Target, an antibiotic biosynthesis monooxygenase from *Acidithrix ferrooxidans* (possibly one domain of the full protein): MAIKVLFEFKLNENAIDQGKKKLSEILVDTRAFDGCVSVEVVADLKDATHYVLLETWRSKEHYFAYGKWRAGDGATDLGTFFSAPPAISLFEITDI

Starting binder, a 90-residue minibinder: KLFFPFFESREDMKRQVKAYADLPDETIRGLLRELSSSNKDDDLLLMILETEKDQIEKMREELEKEGVSKEDINRIMSLIEEEIRRVRRR

In silico complex, binder last:
Amino acid sequence: MAIKVLFEFKLNENAIDQGKKKLSEILVDTRAFDGCVSVEVVADLKDATHYVLLETWRSKEHYFAYGKWRAGDGATDLGTFFSAPPAISLFEITDI
Amino acid sequence: KLFFPFFESREDMKRQVKAYADLPDETIRGLLRELSSSNKDDDLLLMILETEKDQIEKMREELEKEGVSKEDINRIMSLIEEEIRRVRRR
Repeated sequence: MAIKVLFEFKLNENAIDQGKKKLSEILVDTRAFDGCVSVEVVADLKDATHYVLLETWRSKEHYFAYGKWRAGDGATDLGTFFSAPPAISLFEITDI
Repeated sequence: KLFFPFFESREDMKRQVKAYADLPDETIRGLLRELSSSNKDDDLLLMILETEKDQIEKMREELEKEGVSKEDINRIMSLIEEEIRRVRRR
């Protein structure tokens, strides 16, 4: 069952451009990962440090496999650019 | 927070384990409960906790070399397992 994932984060004010560049590099592998349908990167119109990754995955299990990979062999240092812990929300895609 | 599997380096994960090794059990339980309460999807939470266990086990030799006792590693692992069981009971 396809899911929507919202990955919310804030970048350090002094490293926005570096964080965005790093994210762009990292998302190449994310978009290529088995089960990734799409990733959109959106910025909060009222807070230039606040971003959301709008992700569609073929299943919850595909997303979890991606998360396990990022915890091990796919680890990155993107988190060094975050000013606060990120938040993840999972949503069912409905027929409405 | 104890661990967030997305986008943290191996060195950051080791640093977090070292910091937790110095904490009492009840403090670690509190941090794990805080993680659990901030994540509403039980399957995601279980994935995070199981992944944290797996990564700590893979880093065991490095952690010991860097001064974390076997006893403290086992203690942290046991506390994570306790929280996993608590989440599964809901």

Every structure and every ranking described here was computed; nothing was measured.

The site on the target combined a greasy patch with a polar rim. Phe7, Ile88 and Leu90 lay on strands, with Phe82 and Pro86 on nearby loops. Beside them ran a helix carrying Lys60, Phe64, Gly67, Lys68, Arg70 and Ala71, and a loop through Ala75, Thr76 and Asp77 led to Leu78 and Gly79.

The starting binder met this site with two segments. Its N-terminal loop put Phe4, Phe6 and Phe7 against the greasy patch, while the backbones of Phe7 and Ser9 hydrogen-bonded to the target's Gly79 and Thr76. Its third helix added Leu44 against the target's Phe64, Ile88 and Leu90, Met47 against Phe64 and Lys68, and Gln55 against Ala71. Asp41 and Asp43 formed salt bridges with Lys60. Each trial below changed the template, meaning the best design so far.

## Trial 1: Phe7→Ile/Met47→Phe

This pair of swaps, one in the binder's loop and one on its third helix, ranked about level with the template, which stayed in place. The original Phe7 had touched the target's Phe7, Ile26, Arg70, Leu78 and Phe82. Ile7 gave up Ile26 and Arg70, reached Gly79 and Pro86, and kept the backbone hydrogen bond with Gly79. On the helix, Phe47 still covered the target's Phe64 and Lys68 and added Gly67. Perhaps the bulk lost at one position was offset by the bulk gained at the other, though the pair was not separated.

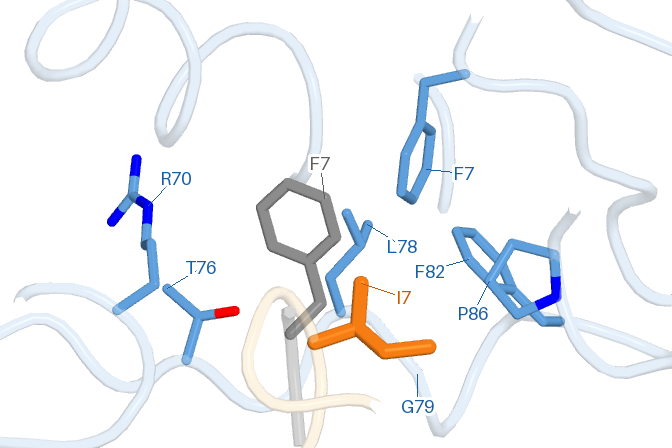
Close-up of Phe7→Ile in the binder, with the old side chain in gray, the new one in orange and target residues including Phe7, Leu78, Gly79 and Phe82 in blue. Only one of the repeated predictions is pictured each time, with dashes for its possible hydrogen bonds; the description keeps to bonds found in a majority of the models.

## Trial 2: Phe7→Trp

Made alone, this swap ranked worse than the template and was not kept. Trp7 lay against the target's Phe7, Gly79, Phe82, Pro86 and Ile88, so it had no shortage of greasy neighbors. What disappeared was the backbone hydrogen bond with Gly79, along with the contact between the binder's Phe6 and the target's Tyr66. The likely reason is size: the larger ring may have fitted only by disturbing the loop that carried it.

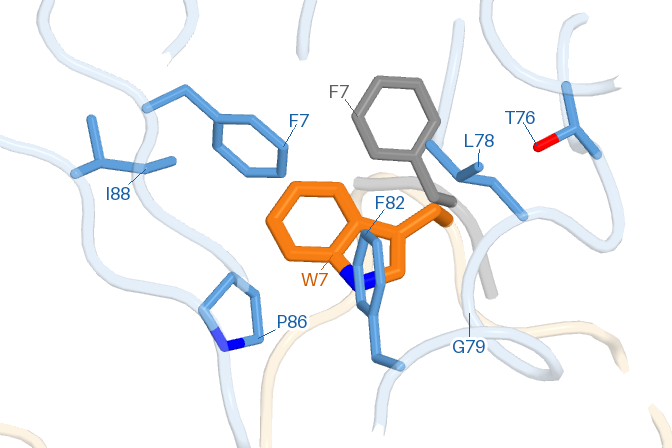
Close-up of Phe7→Trp in the binder, with the target's Phe7, Gly79, Phe82, Pro86 and Ile88 among the residues drawn.

## Trial 3: Phe4→Tyr/Phe6→Pro/Glu8→Arg

These three loop swaps together ranked far worse, and the template was unchanged. Tyr4 held on to the target's Pro86 and Ile88 but lost Phe7. Position 6 changed most: Phe6 had reached the target's Phe7, Tyr63, Tyr66, Gly67, Arg70 and Ile88, whereas Pro6 met only Arg70. Arg8 made the same light contact with Ala75 and Thr76 as Glu8 had. The loss of a large aromatic side chain at position 6 probably mattered, but the trial could not isolate it.

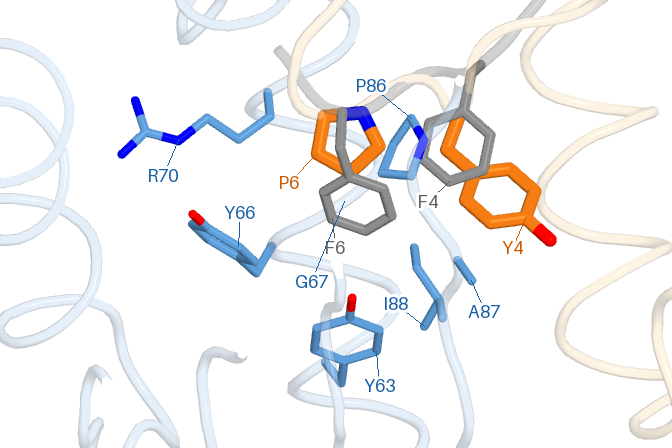
Close-up of Phe6→Pro and Phe4→Tyr in the binder, with the target's Tyr63, Tyr66, Gly67, Arg70, Pro86 and Ile88 among the residues drawn.

## Trial 4: Phe4→Val/Phe6→Arg/Glu8→Gln

Another triple swap at the same loop positions was also predicted to be very harmful, so the template stood. The model could not settle on a placement for this variant, which leaves no new contacts to read. In the template, Phe4 and Phe6 had both been buried among greasy target residues, and Glu8 had only grazed Ala75 and Thr76. A plausible reason is that Arg6 brought positive charge to a spot where an aromatic ring had been, close to the target's own Arg70.

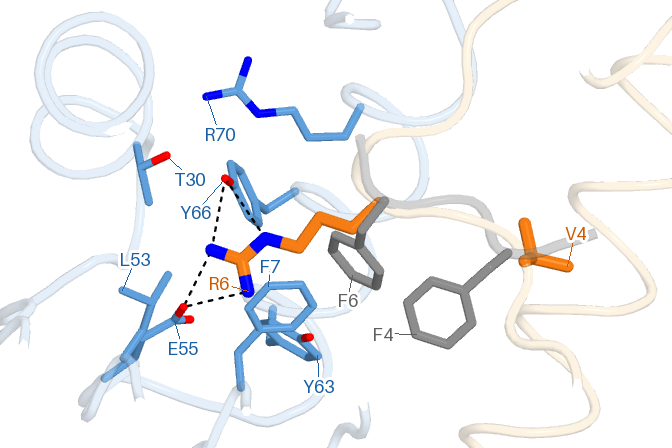
Close-up of Phe6→Arg and Phe4→Val in the binder, with the target's Phe7, Tyr63, Tyr66 and Arg70 among the residues drawn.

## Trial 5: Met13→Gln

This single swap on the binder's first helix ranked better and became the new template. Met13 had only grazed the target's Ala71. The side chain of Gln13 hydrogen-bonded to the backbone of Ala71, and the side chain of the binder's Gln55 now did the same. Ser9 also came to rest against Asp77. A polar side chain probably suited this spot because it could pair with exposed backbone, which methionine could not do in the same way.

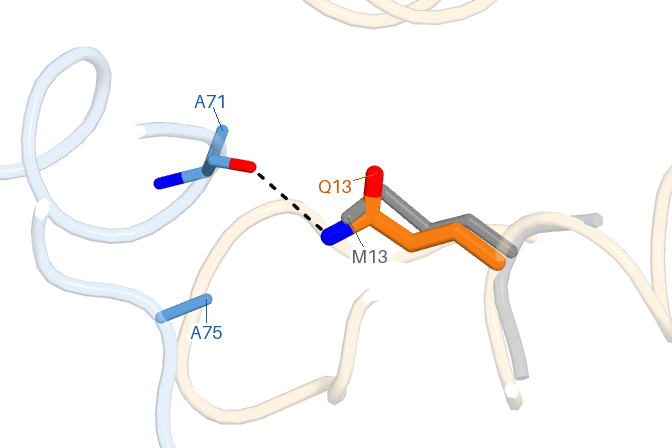
Close-up of Met13→Gln in the binder, with the target's Ala71 and Ala75 drawn.

## Trial 6: Glu8→Asp/Met47→His

The pair ranked better than the template and was carried forward. Asp8 lightly touched the target's Ala75, Thr76 and Gly79, just as Glu8 had. His47 kept the contact with Phe64 and added Gly67. The loop also shifted: the binder's Phe7 gained Pro86 and Ile88 but lost Arg70, while Phe6 let go of Tyr63 and Tyr66. Histidine's flat ring may have suited the surface around Phe64 and Gly67, but neither swap was tested alone.

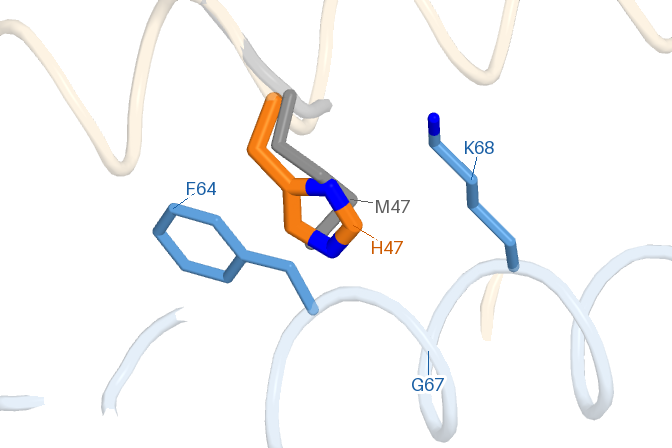
Close-up of Met47→His in the binder, with the target's Phe64, Gly67 and Lys68 drawn.

## Trial 7: Pro5→Asn/Ser9→Asn/His47→Val

Together these swaps ranked far worse, and the template from trial 6 remained. Pro5 had made light contact with the target's Arg70 and Ala71; Asn5 had no lasting contact. At position 9, the backbone hydrogen bond with Thr76 gave way to a side-chain one with Asp77. Val47 kept Phe64 but lost Gly67. Phe6 and Leu44 gained some greasy contacts, while Phe7 lost Phe82. Losing the backbone pairing at Thr76 may have loosened the loop, though three swaps shared the result.

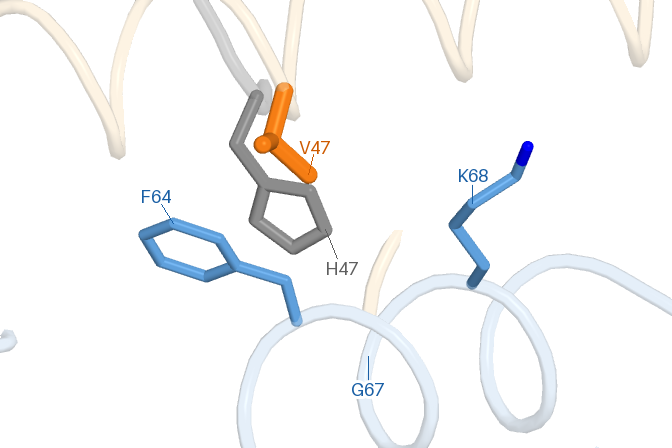
Close-up of His47→Val in the binder, with the target's Phe64, Gly67 and Lys68 drawn.

## Trial 8: Phe6→Val/Ser9→Val/Asp43→Glu

This combination was predicted to be strongly harmful, and the template did not change. No dependable placement emerged for the variant. Before the swaps, Phe6 had rested on the target's Gly67, Ser9 had held Thr76 through its backbone, and Asp43 had paired with Lys60 while touching Phe64. Val6 was much smaller than the ring it replaced, which may have contributed. Glu43 kept the negative charge, so charge alone cannot account for the drop.

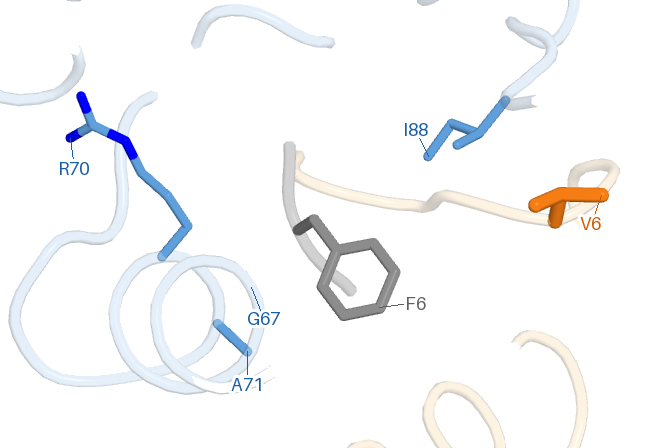
Close-up of Phe6→Val in the binder, laid onto the earlier design's pose, with the target's Gly67, Arg70, Ala71 and Ile88 drawn.

## Trial 9: Phe3→Gln

On its own, this loop swap ranked worse, so the template was kept. Phe3 had made no steady contact with the target, whereas Gln3 rested against Pro85. The cost appeared further along the loop, where the binder's Phe7 lost Pro86 and Ile88, although Phe6 gained Ile88. The new contact by a polar side chain was probably a poor exchange for greasy contacts at Phe7.

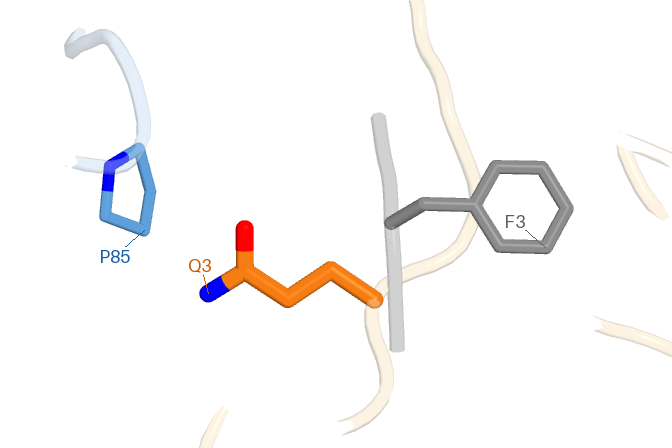
Close-up of Phe3→Gln in the binder, with the target's Pro85 drawn.

## Trial 10: Asp54→Glu

This swap on the third helix was predicted to be harmless: it ranked about the same, and the template stayed. Asp54 had met nothing steadily. The longer Glu54 formed a salt bridge with the target's Lys68, while the neighboring His47 gained Lys68 and lost Gly67. The new charge pair perhaps added little because the histidine's contacts shifted at the same time.

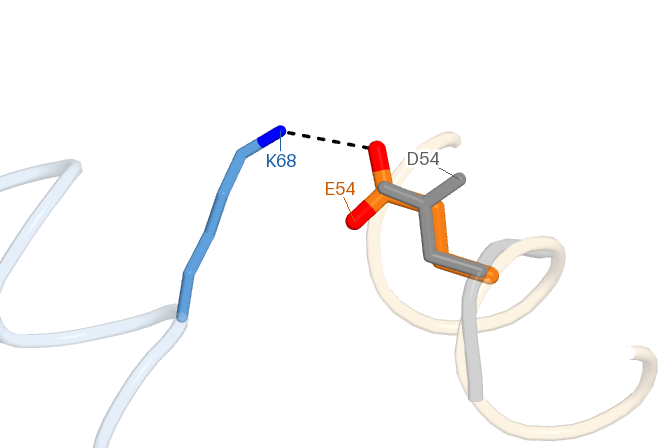
Close-up of Asp54→Glu in the binder, with the target's Lys68 drawn.

## Trial 11: Phe6→Met/Asp12→Lys/Thr51→Asp

The three swaps ranked far worse as a group, leaving the template as it was. The variant had no reliable predicted placement. Phe6 had covered the target's Gly67, while Asp12 had lightly touched Thr80 and Thr51 had done the same with Lys68 and Ala71. Two swaps altered charge on the helices and one removed an aromatic ring from the loop; the contacts do not show which was to blame.

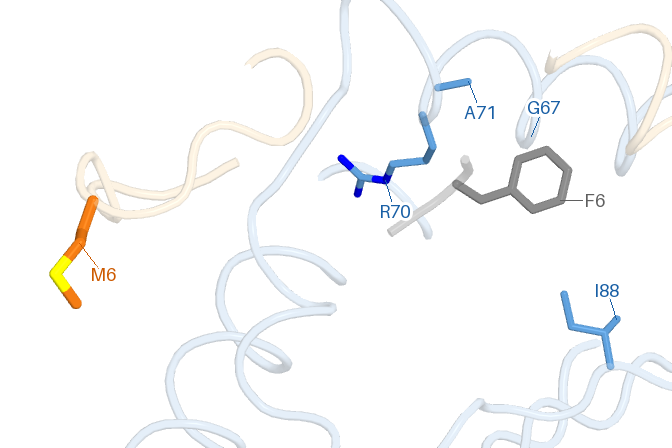
Close-up of Phe6→Met in the binder, laid onto the earlier design's pose, with the target's Gly67, Arg70, Ala71 and Ile88 drawn.

## Trial 12: Phe7→Leu/Gln16→Ile

Compared with the template, this pair ranked worse and was dropped. Leu7 kept the target's Phe7, Phe82 and Pro86, together with the backbone hydrogen bond to Gly79, but it lost Ile88. Position 16, on the first helix, had no steady contact with either side chain. The smaller Leu7 may have filled the greasy patch less fully, but Ile16 could also have played a part.

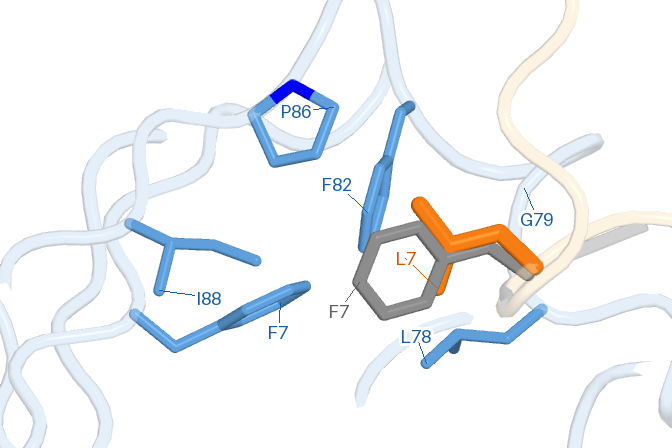
Close-up of Phe7→Leu in the binder, with the target's Phe7, Gly79, Phe82, Pro86 and Ile88 among the residues drawn.

## Trial 13: Phe6→Lys

This swap stood alone and ranked far worse; the template was retained. Phe6 had lain against the target's Gly67. Lys6 lost that contact and hydrogen-bonded to Tyr63 instead. One polar bond evidently did not make up for the missing ring in the prediction, perhaps because a charged side chain was costly to place against a largely greasy surface.

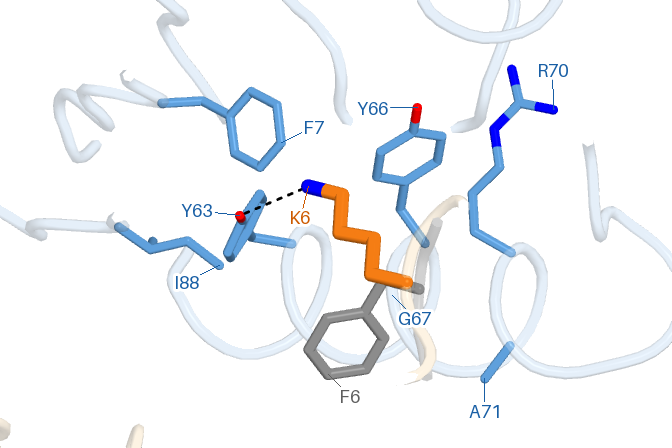
Close-up of Phe6→Lys in the binder, with the target's Phe7, Tyr63, Tyr66, Gly67 and Arg70 among the residues drawn.

## Trial 14: Phe7→Leu/Leu44→Lys

A far worse ranking followed from this pair, and the template held. The model gave no trustworthy placement. Leu44, on the third helix, had rested on the target's Ile88 and Leu90, and Phe7 had touched Ile88 from the loop. Lys44 put a charge where the target offered greasy side chains, which is a likely reason for much of the fall, although Leu7 was present too.

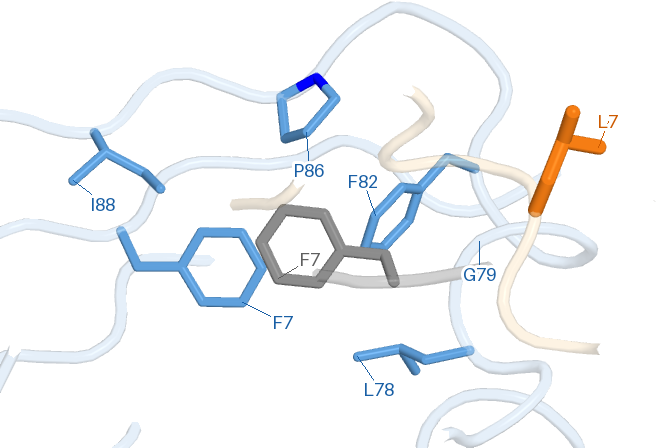
Close-up of Phe7→Leu in the binder, laid onto the earlier design's pose, with the target's Phe7, Gly79, Phe82, Pro86 and Ile88 among the residues drawn.

## Trial 15: Pro5→Ala/Asp8→Leu/His47→Arg

This trio was predicted to be very harmful and was not carried forward. Ala5 rested on the target's Ala71, and Leu8 kept its light touch on Ala75 and Thr76 but lost Gly79. Arg47 stayed on Phe64, exchanged Gly67 for a salt bridge with Glu61, and left the rest of the interface with several added contacts, including Leu44 on Phe64. The contacts do not explain so large a drop.

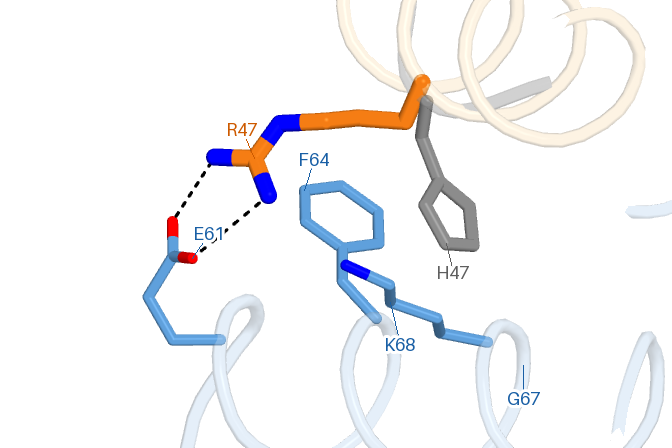
Close-up of His47→Arg in the binder, with the target's Glu61, Phe64, Gly67 and Lys68 drawn.

## Trial 16: Phe4→Tyr/Phe6→Glu/His47→Val

These swaps ranked far worse together, and the template was unchanged. Tyr4 still met the target's Pro86. Glu6 touched Tyr63 and Tyr66 and hydrogen-bonded to Tyr63, but it lost Gly67 and sat near the target's Glu55. Val47 kept Phe64 without Gly67, and Leu44 gained Phe64. Repulsion between the two glutamates was a probable contributor.

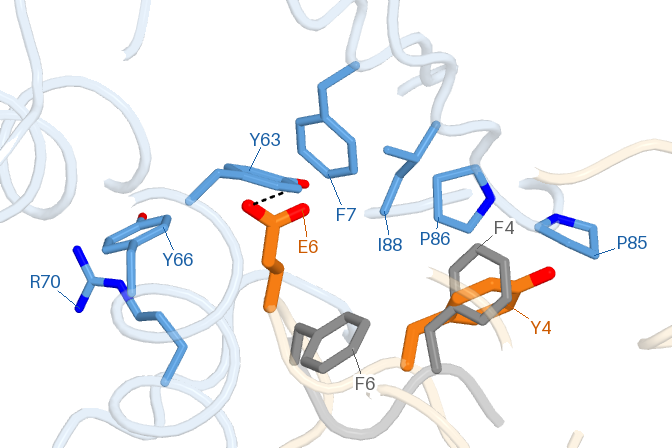
Close-up of Phe6→Glu and Phe4→Tyr in the binder, with the target's Tyr63, Tyr66, Arg70 and Pro86 among the residues drawn.

## Trial 17: Phe4→Leu/Asp8→Tyr/Leu23→Met

The combination ranked better and became the new template. Leu4 stayed on the target's Pro86 despite its smaller size. Tyr8 turned a light touch into a firmer one, resting on Gly79 while its side chain hydrogen-bonded to that residue's backbone. Position 23, in a loop, had no steady contact before or after, and His47 gained Lys68. Tyrosine's mix of ring and polar group probably helped at Gly79, but the three swaps were not separated.

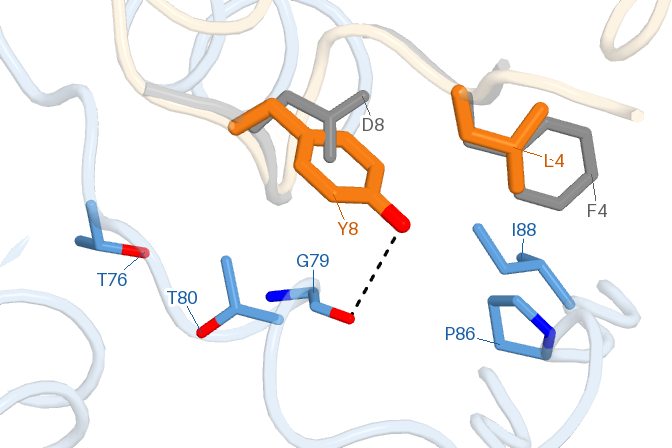
Close-up of Asp8→Tyr and Phe4→Leu in the binder, with the target's Thr76, Gly79, Thr80, Pro86 and Ile88 drawn.

## Trial 18: Phe6→Met/Phe7→Leu

This pair ranked about the same as the template, which was kept. Met6 spread over the target's Gly67, Arg70 and Ala71. Leu7 lost Ile88 but preserved its other greasy contacts and the backbone hydrogen bonds with Leu78 and Gly79. Elsewhere, Leu2 gained Pro85, Tyr8 lost its hydrogen bond to Gly79, and His47 lost Lys68. The flexible, greasy Met6 may have balanced these losses.

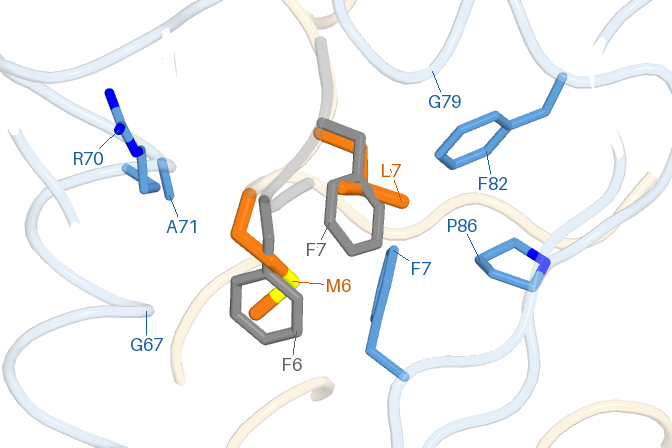
Close-up of Phe7→Leu and Phe6→Met in the binder, with the target's Phe7, Gly67, Arg70, Ala71, Gly79 and Phe82 among the residues drawn.

## The best design

The template set in trial 17 was the best of the run, and it ranked far better than the starting binder. It differed by Phe4→Leu, Glu8→Tyr, Met13→Gln, Leu23→Met and Met47→His.

Best design: KLFLPFFYSREDQKRQVKAYADMPDETIRGLLRELSSSNKDDDLLLHILETEKDQIEKMREELEKEGVSKEDINRIMSLIEEEIRRVRRR

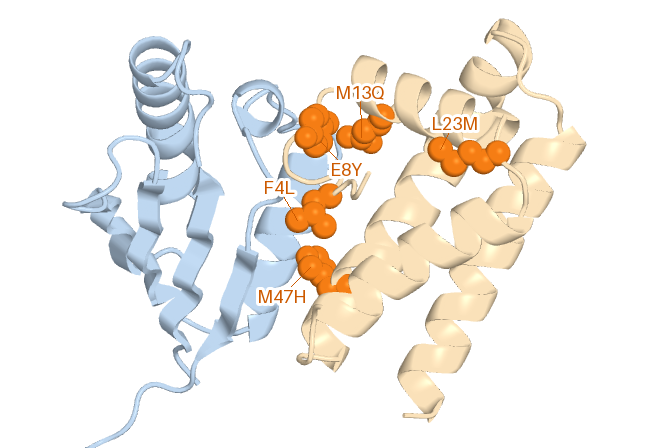
The whole complex of the best design, with the target in pale blue, the binder in pale orange and the side chains that differ from the start as orange spheres.

## What this target wants from a binder

The predictions favored a greasy N-terminal loop held in place by its own backbone. Position 6 needed a large, uncharged side chain against Gly67. Lysine alone was strongly harmful there, and every group containing proline, valine, arginine or glutamate at that position fell far. Methionine was tolerated in one pairing but not in another group. Position 7 favored phenylalanine: tryptophan alone was worse, while isoleucine and leucine never improved a design, though they broke even in some pairs. Position 4 accepted leucine on Pro86.

Around the rim, side chains that could pair with exposed backbone looked most useful. Glutamine at position 13 earned its place alone by reaching Ala71, and tyrosine at position 8 did the same at Gly79 within a successful group. Serine at position 9 was best left alone, since both groups that changed it failed and its backbone held Thr76.

On the third helix, the predictions favored leucine at 44 for Ile88 and Leu90, aspartate at 43 for Lys60, and histidine at 47 for Phe64 and Gly67, although no swap at these positions was tested alone. The clearest thing to avoid was charge in the greasy patch. An added contact was also no guarantee: the salt bridge to Lys68 changed little, and gains at Pro85 did not rescue a disturbed loop.